A nanobody against a Halanaerobium Se/S carrier-like protein

The starting design is a 117-residue nanobody modelled against a putative Se/S carrier protein-like domain-containing protein from Halanaerobium. Every structure and binding effect described here is computed, not measured.

Target: MNSGIKITEGKRSLNKLRKNNNSYYVIIFQSKEDSIKAEKILKENEIEYKIIPLPDVIEADCGRTIKIEKNLKEVLDIIIKYNIIYKEMYRVELKDNDIEFYKI

Starting nanobody: QVQLVESGGGLVQSGDSLRLSCTASGRISSNYFMGWYRQAPGKRRELVADIDNAGDTEYADSVKGRFTISRDNTKDTVYLQMNSLKPEDTAVYYCNALNIKPLATYWGKGTQVTVSS

Predicted starting complex, target first:
């Protein structure tokens, strides 16, 4: 199986914030406690999310990652409103046989 | 800190057009959203349209085909072209910006749009 996984920093102003077809967002945490607090807030605000394991190409101390498939702006508004602590956020794009991570 | 200044509101007749502008003063990051929300008396503030740093737009269903959001590629300015205005478009229109770095939200003071029949 060919794994075309690549991480791209936001050097290019071509980093789209809004997802396109076959894409989603992942929120990376420094600790499990931060992830659990974030999940509770998202749930209370009726944001659709999934818990997934940390993607292999990303280095972090917490293996508990939140996946968001839509409504990035709403999620960012909630992160601001509740001062949610997270490490990093990526837009993940599926291109043919490649998976590309764009750090937000 | 970012300050948002709206202009272009007013009183018009049903079927008329208006163009709102919003200019950001201060530093906006390269990854951001800018857009328009509106609030009619007794109603919740609702999204009208927004545009991200790549030019991708989103519209409320109630304004699709009538309103167009655009961005000046030389300034941190967004425009809302409002065509075929209806009395139900009457509201205070607020400019909004969301910066990614630092992660923060900003609101303008709003501009009144009134559409009479």
């Amino acid at each position: 199986m060919n794994s075309g996984i690549k991480i791209t920093e936001g050097k290019r102003s071509l980093n789209k914030l809004r997802k396109n077809n076959n894409s989603y967002y992942v929120i990376i945490f420094q600790s499990k406690e931060d992830s659990i607090k974030a999940e509770k807030i998202l749930k209370e605000n009726e944001i659709e999310y999934k818990i997934i394991p940390l993607p292999d190409v990303i280095e972090a101390d917490c293996g508990r990652t939140i996946k968001i498939e839509k409504n990035l702006k709403e999620v960012l508004d909630i992160i601001i409103k509740y001062n949610i602590i997270y490490k990093e956020m990526y837009r993940v794009e599926l291109k043919d046989n490649d998976i590309e991570f764009y750090k937000i | 800190q970012v300050q948002l200044v709206e202009s272009g509101g007013g009183l018009v007749q049903s079927g008329d057009s208006l163009r709102l502008s919003c200019t950001a003063s201060g530093r906006i990051s390269s990854n951001y959203f800018m857009g328009w929300y509106r609030q009619a008396p007794g109603k919740r503030r609702e999204l009208v349209a927004d545009i991200d740093n790549a030019g991708d737009t989103e519209y409320a269903d109630s304004v699709k085909g009538r309103f167009t959001i655009s961005r000046d590629n030389t300034k941190d300015t967004v425009y809302l072209q409002m065509n075929s205005l209806k009395p139900e478009d009457t509201a205070v229109y607020y400019c909004n910006a969301l910066n990614i770095k630092p992660l923060a939200t900003y609101w303008g003071k709003g501009t009144q749009v009134t559409v009479s029949s």

Numbering runs sequentially along each chain, without an antibody scheme. The nanobody's CDR1 and CDR2 meet the target's N15 to R18, while CDR3 lies against the helix bearing K73, L76, I79 and I80. Each mutant is made from and compared with the incumbent, the best design so far.

Should F to D at position 33 go into affinity maturation, given that this CDR1 ring rests on the target's L17, R18, L72 and K73? No; it is predicted to undermine binding severely. No reliable pose emerges, probably because a short, charged side chain cannot cover that greasy surface.

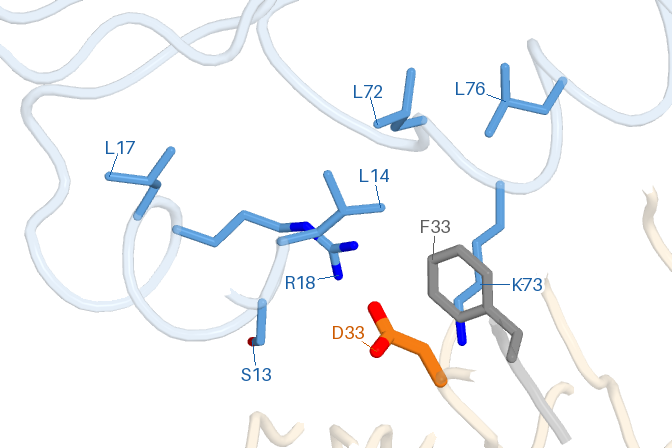
F to D at 33, old side chain gray and new orange, with target residues including L17, R18, L72 and K73 in blue. The close-ups each come from a single predicted structure, whose polar contacts are dashed; a bond that most other predictions lack is treated as absent in the text.

How is predicted binding affected by L to W at position 98, where the CDR3 leucine lies against the target's K73, L76 and I80? Very negatively. The complex cannot be modelled with confidence, and the bulky indole may simply not fit.

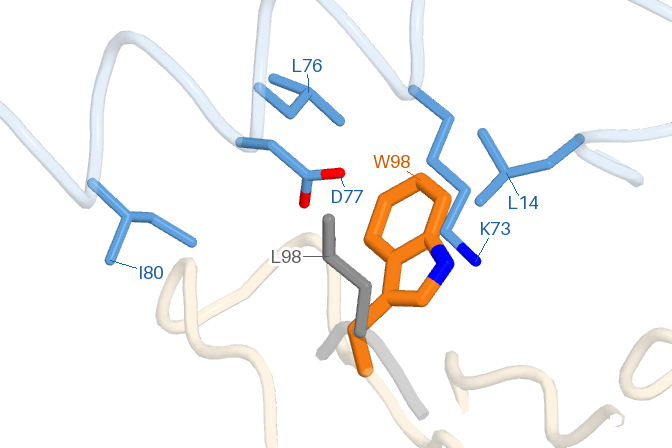
L to W at 98, with the target's K73, L76 and I80.

Up, down or flat: predicted binding after L to E at position 98, replacing that same leucine? Far down, again without a trustworthy pose. Despite the target's K73 nearby, a charge beside L76 and I80 is probably costly to bury.

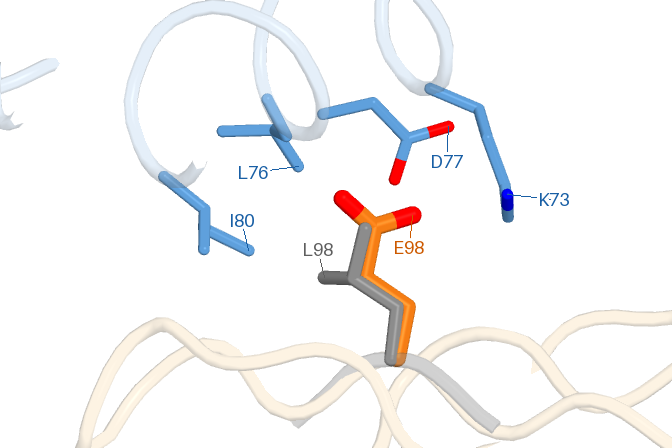
L to E at 98, overlaid on the earlier pose, with the target's K73, L76 and I80.

Is A to H at position 54, a CDR2 residue touching the target's K16, predicted to strengthen or weaken binding? To strengthen it, and this mutant becomes the incumbent. The histidine only grazes the target's L14 and L17, while the binder's L103 gains contact with Y86. These small changes leave the reason unclear.

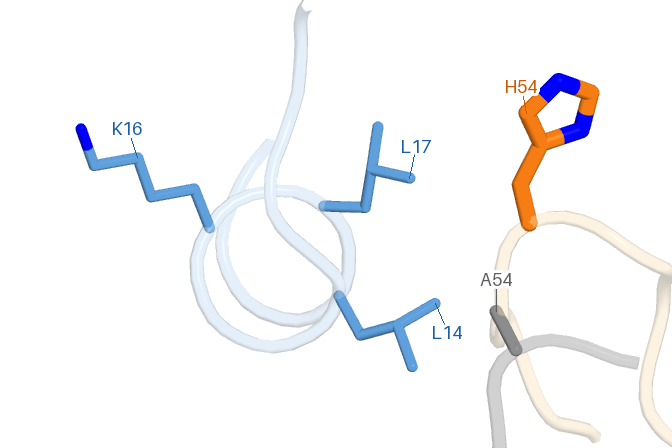
A to H at 54, with the target's L14, K16 and L17.

Would G to S at position 55, a CDR2 site with no lasting target contact, give tighter or looser predicted binding? Neither, so glycine stays. Serine finds no steady partner either, which probably explains the indifference.

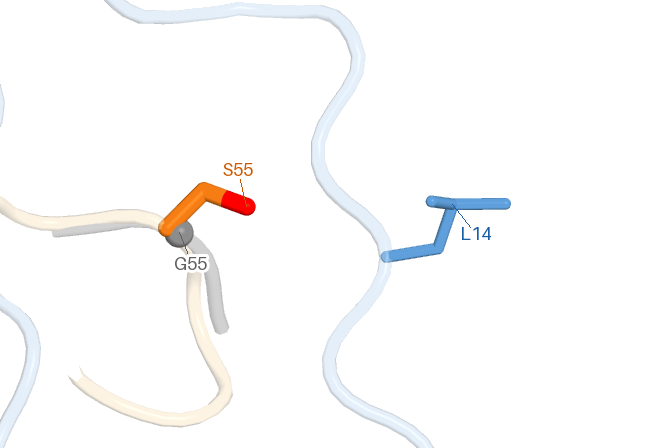
G to S at 55, with the target's L14.

Should T to R at position 105, where the CDR3 threonine brushes the target's D77 and I80, be taken forward? Yes; it is predicted to boost binding and gives the new incumbent. Arginine forms a salt bridge with D77, and the pose shifts. The binder's D50 and D52 pair with the target's K73 and R91, and Y32 settles on Y25. The binder's Y37 and N96 lose their hydrogen bonds to K73, and I100 leaves L76. The new charge pairs plausibly outweigh those losses.

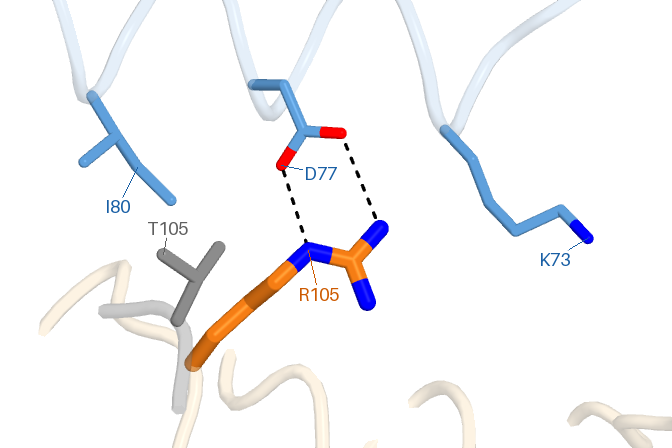
T to R at 105, with the target's K73, D77 and I80.

How does predicted binding respond to L to A at position 103, where the CDR3 leucine touches the target's L76, I79 and I80? Positively, making this the incumbent. Alanine keeps only I79, but the pose moves and the binder's I100 gains the target's L76 and M89, plus a backbone hydrogen bond to Y86. Removing bulk seems to let the loop seat better.

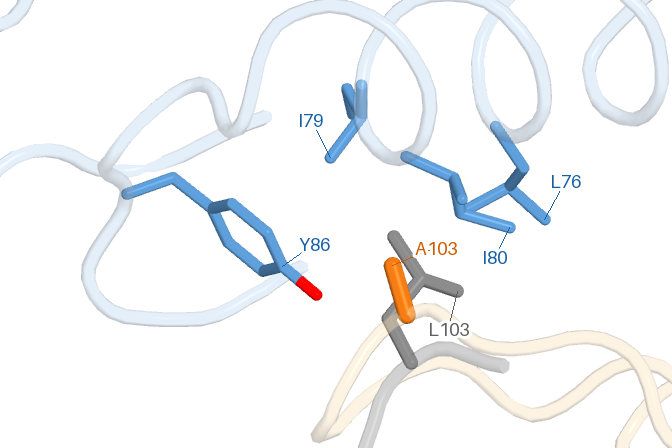
L to A at 103, with the target's L76, I79, I80 and Y86.

Up, down or flat: predicted binding after D to T at position 56, whose CDR2 aspartate now pairs with the target's R91? Flat, so aspartate stays. Threonine hardly reaches R91, suggesting that this salt bridge is dispensable, perhaps because the binder's D52 also pairs with that arginine.

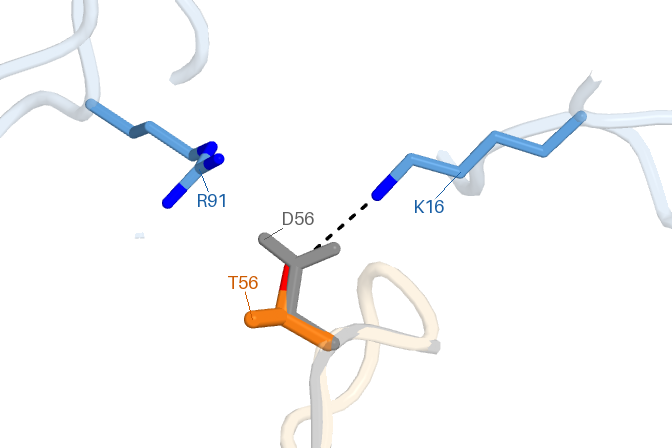
D to T at 56, the old binder overlaid on the new pose, with the target's K16 and R91.

Is F to W at position 33, whose ring now sits on the target's L72, K73 and L76, predicted to strengthen or weaken binding? To weaken it. Tryptophan keeps those partners and adds L14 and a hydrogen bond to N15. However, the pose shifts, and despite new contacts elsewhere, the binder's Y32 leaves the target's Y25 and I104, and D50 stops packing against K73. The larger ring apparently displaces useful neighbours.

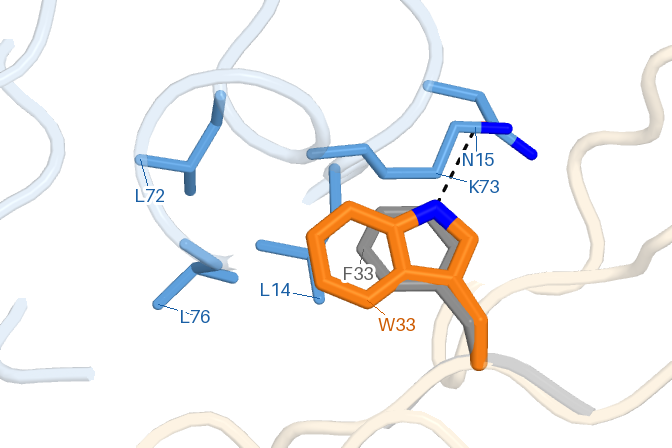
F to W at 33, the old binder overlaid on the new pose, with the target's L14, N15, L72, K73 and L76.

Would A to N at position 103, where alanine touches the target's I79, give tighter or looser predicted binding? Looser. Asparagine keeps I79 and hydrogen-bonds to Y86, but the pose moves and the binder's I100 loses the target's M89. The added bulk probably unseats the loop.

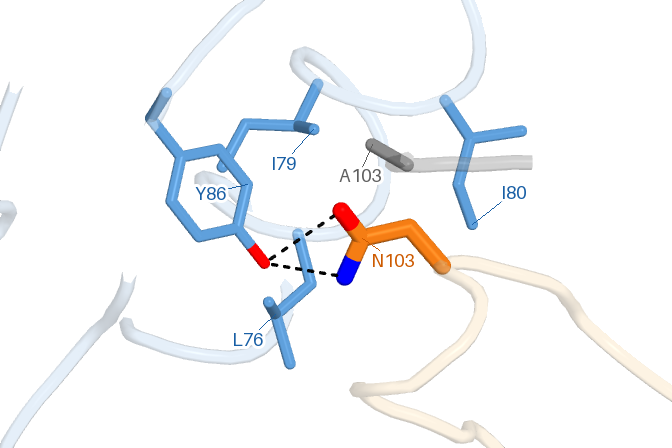
A to N at 103, with the target's L76, I79, I80 and Y86.

Should A to S at position 103, replacing the same alanine beside the target's I79, be taken forward? It is optional; predicted binding seems unaffected, and alanine stays. Serine trades I79 for a hydrogen bond to Y86, which the binder's K101 now touches too. It is presumably small enough to fit.

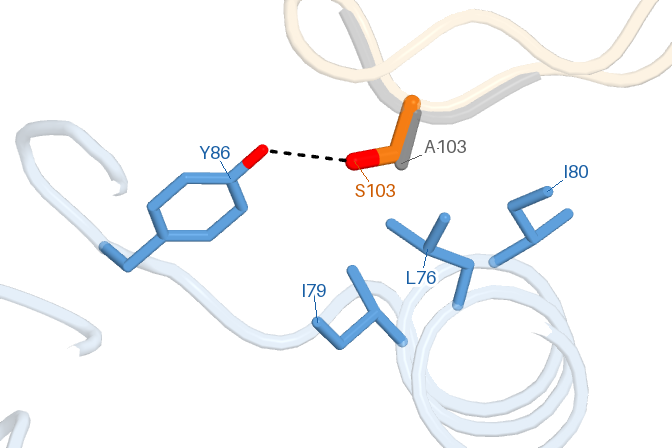
A to S at 103, with the target's I79 and Y86.

How is predicted binding affected by R to A at position 105, where arginine pairs with the target's D77? Very negatively. Alanine merely brushes I80, and the pose shifts. The binder's Y37 regains its hydrogen bond to the target's K73, but E58 loses its salt bridge to that lysine and A103 leaves I79. The arginine appears to anchor the arrangement.

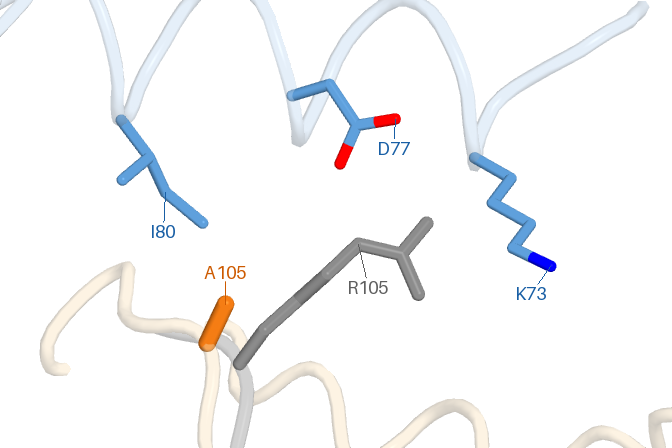
R to A at 105, with the target's K73, D77 and I80.

Up, down or flat: predicted binding after K to E at position 101, a CDR3 lysine hydrogen-bonded to the backbone of the target's K87? Flat, and lysine is kept. Glutamate only skims the target's Y86 and K103, so neither the old bond nor the charge seems important.

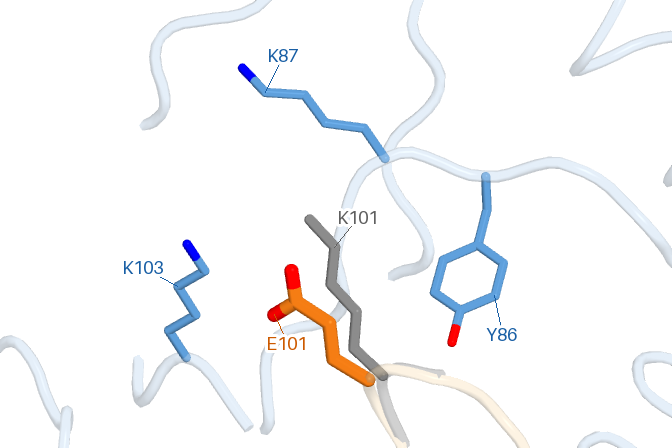
K to E at 101, with the target's Y86, K87 and K103.

Is R to S at position 105, again replacing the partner of the target's D77, predicted to strengthen or weaken binding? To weaken it greatly. Serine just grazes I80, and the binder's Y37 bonds to K73 again. With threonine, alanine and serine all trailing arginine, reach and positive charge seem to be what counts.

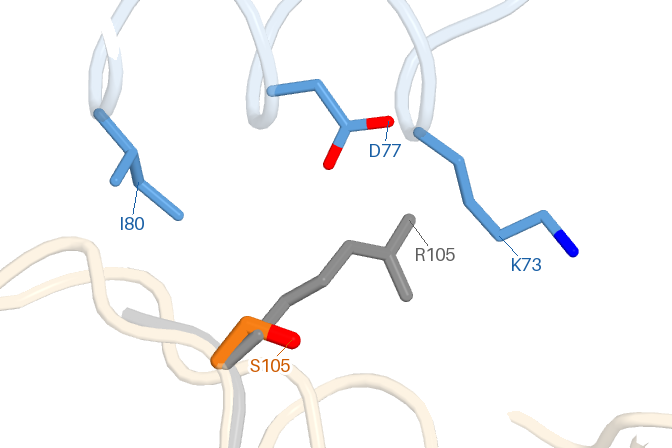
R to S at 105, with the target's K73, D77 and I80.

Would A to M at position 103, the alanine against the target's I79, give tighter or looser predicted binding? Much looser. Methionine touches L76, I79, I80 and Y86, and the binder's Y32 gains a hydrogen bond to Y25. Yet I100 loses the target's M89, and K101 its bond to K87. Like leucine and asparagine, methionine seems too large here.

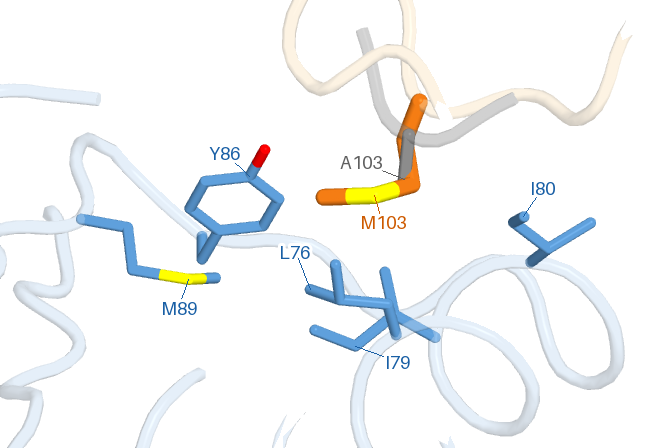
A to M at 103, the old binder overlaid on the new pose, with the target's L76, I79, I80, Y86 and M89.

Should I to A at position 100 be taken forward, given that this CDR3 isoleucine touches the target's L76, M89 and I104 and bonds to Y86 through its backbone? It is optional; predicted binding holds steady, and isoleucine stays. Alanine retains the backbone bond and I104, while the binder's K101 picks up Y86. The loop's placement may matter more than this side chain, so losing M89 alone is unlikely to explain the results at 103.

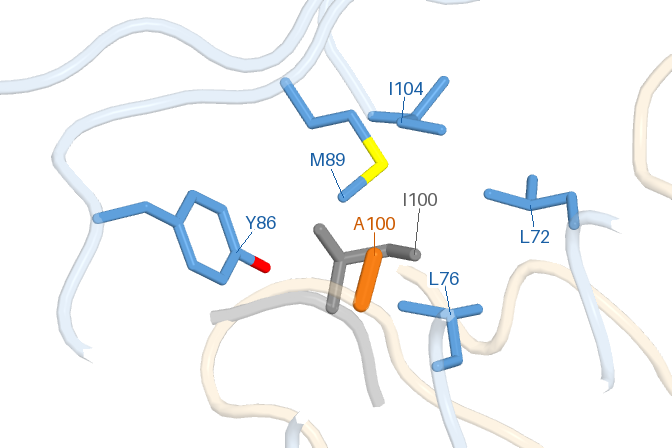
I to A at 100, with the target's L76, Y86, M89 and I104.

How is predicted binding affected by F to Y at position 33, the ring on the target's L72, K73 and L76? It isn't, really, so phenylalanine remains. Tyrosine keeps all three partners, and the binder's H54 gains contact with E93. A six-membered ring appears to suit the site, with or without a hydroxyl.

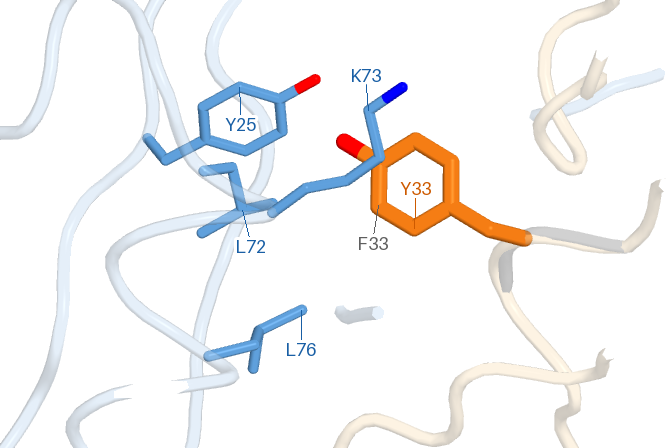
F to Y at 33, the old binder overlaid on the new pose, with the target's Y25, L72, K73 and L76.

Up, down or flat: predicted binding after E to D at position 58, a CDR2 glutamate paired with the target's K73? Flat, and glutamate stays. Aspartate makes the same salt bridge, probably because the flexible lysine can reach either acid.

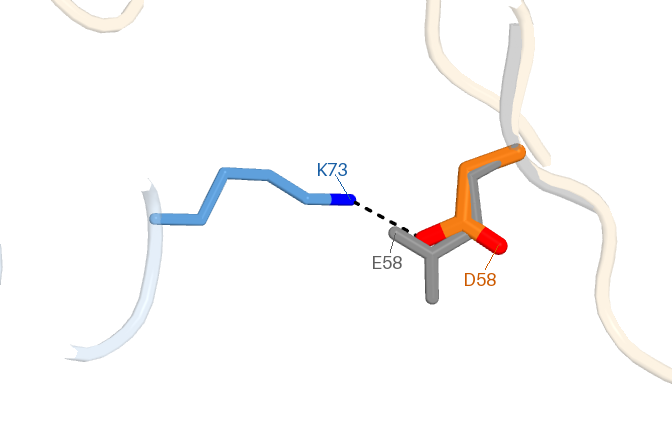
E to D at 58, with the target's K73.

The best design overall carries three replacements: A to H at 54, T to R at 105 and L to A at 103. It is predicted to bind far better than the start, with a confidently modelled interface.

Final nanobody: QVQLVESGGGLVQSGDSLRLSCTASGRISSNYFMGWYRQAPGKRRELVADIDNHGDTEYADSVKGRFTISRDNTKDTVYLQMNSLKPEDTAVYYCNALNIKPAARYWGKGTQVTVSS

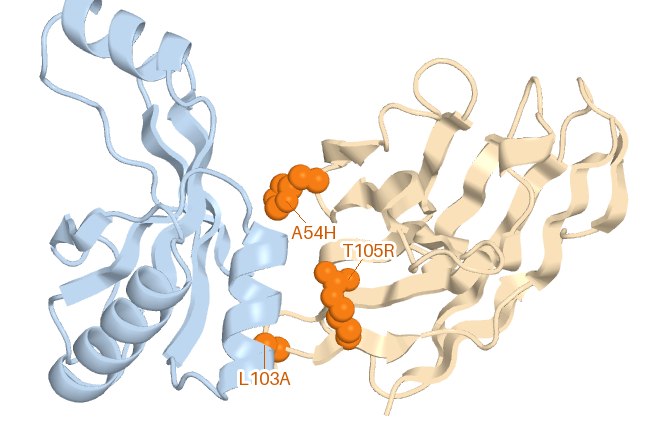
The whole final complex, target pale blue and binder pale orange, with side chains that differ from the start as orange spheres.

What does this target want from a binder? The predictions favor covering its helix around L72, K73 and L76 with phenylalanine or tyrosine at binder position 33 and leucine at 98. They favor arginine at 105 to reach the target's D77, and alanine or serine at 103, apparently so that the backbone at 100 can meet Y86. Histidine at 54 helps for unclear reasons and ends up against the target's R91. Acids at 50 and 58 face K73, and those at 52 and 56 face R91, though the one at 56 is expendable. Positions 55, 100 and 101 tolerate the replacements tried. The predictions argue against acids or tryptophan at 33 and 98, short neutral side chains at 105, and larger ones at 103, even when they add contacts.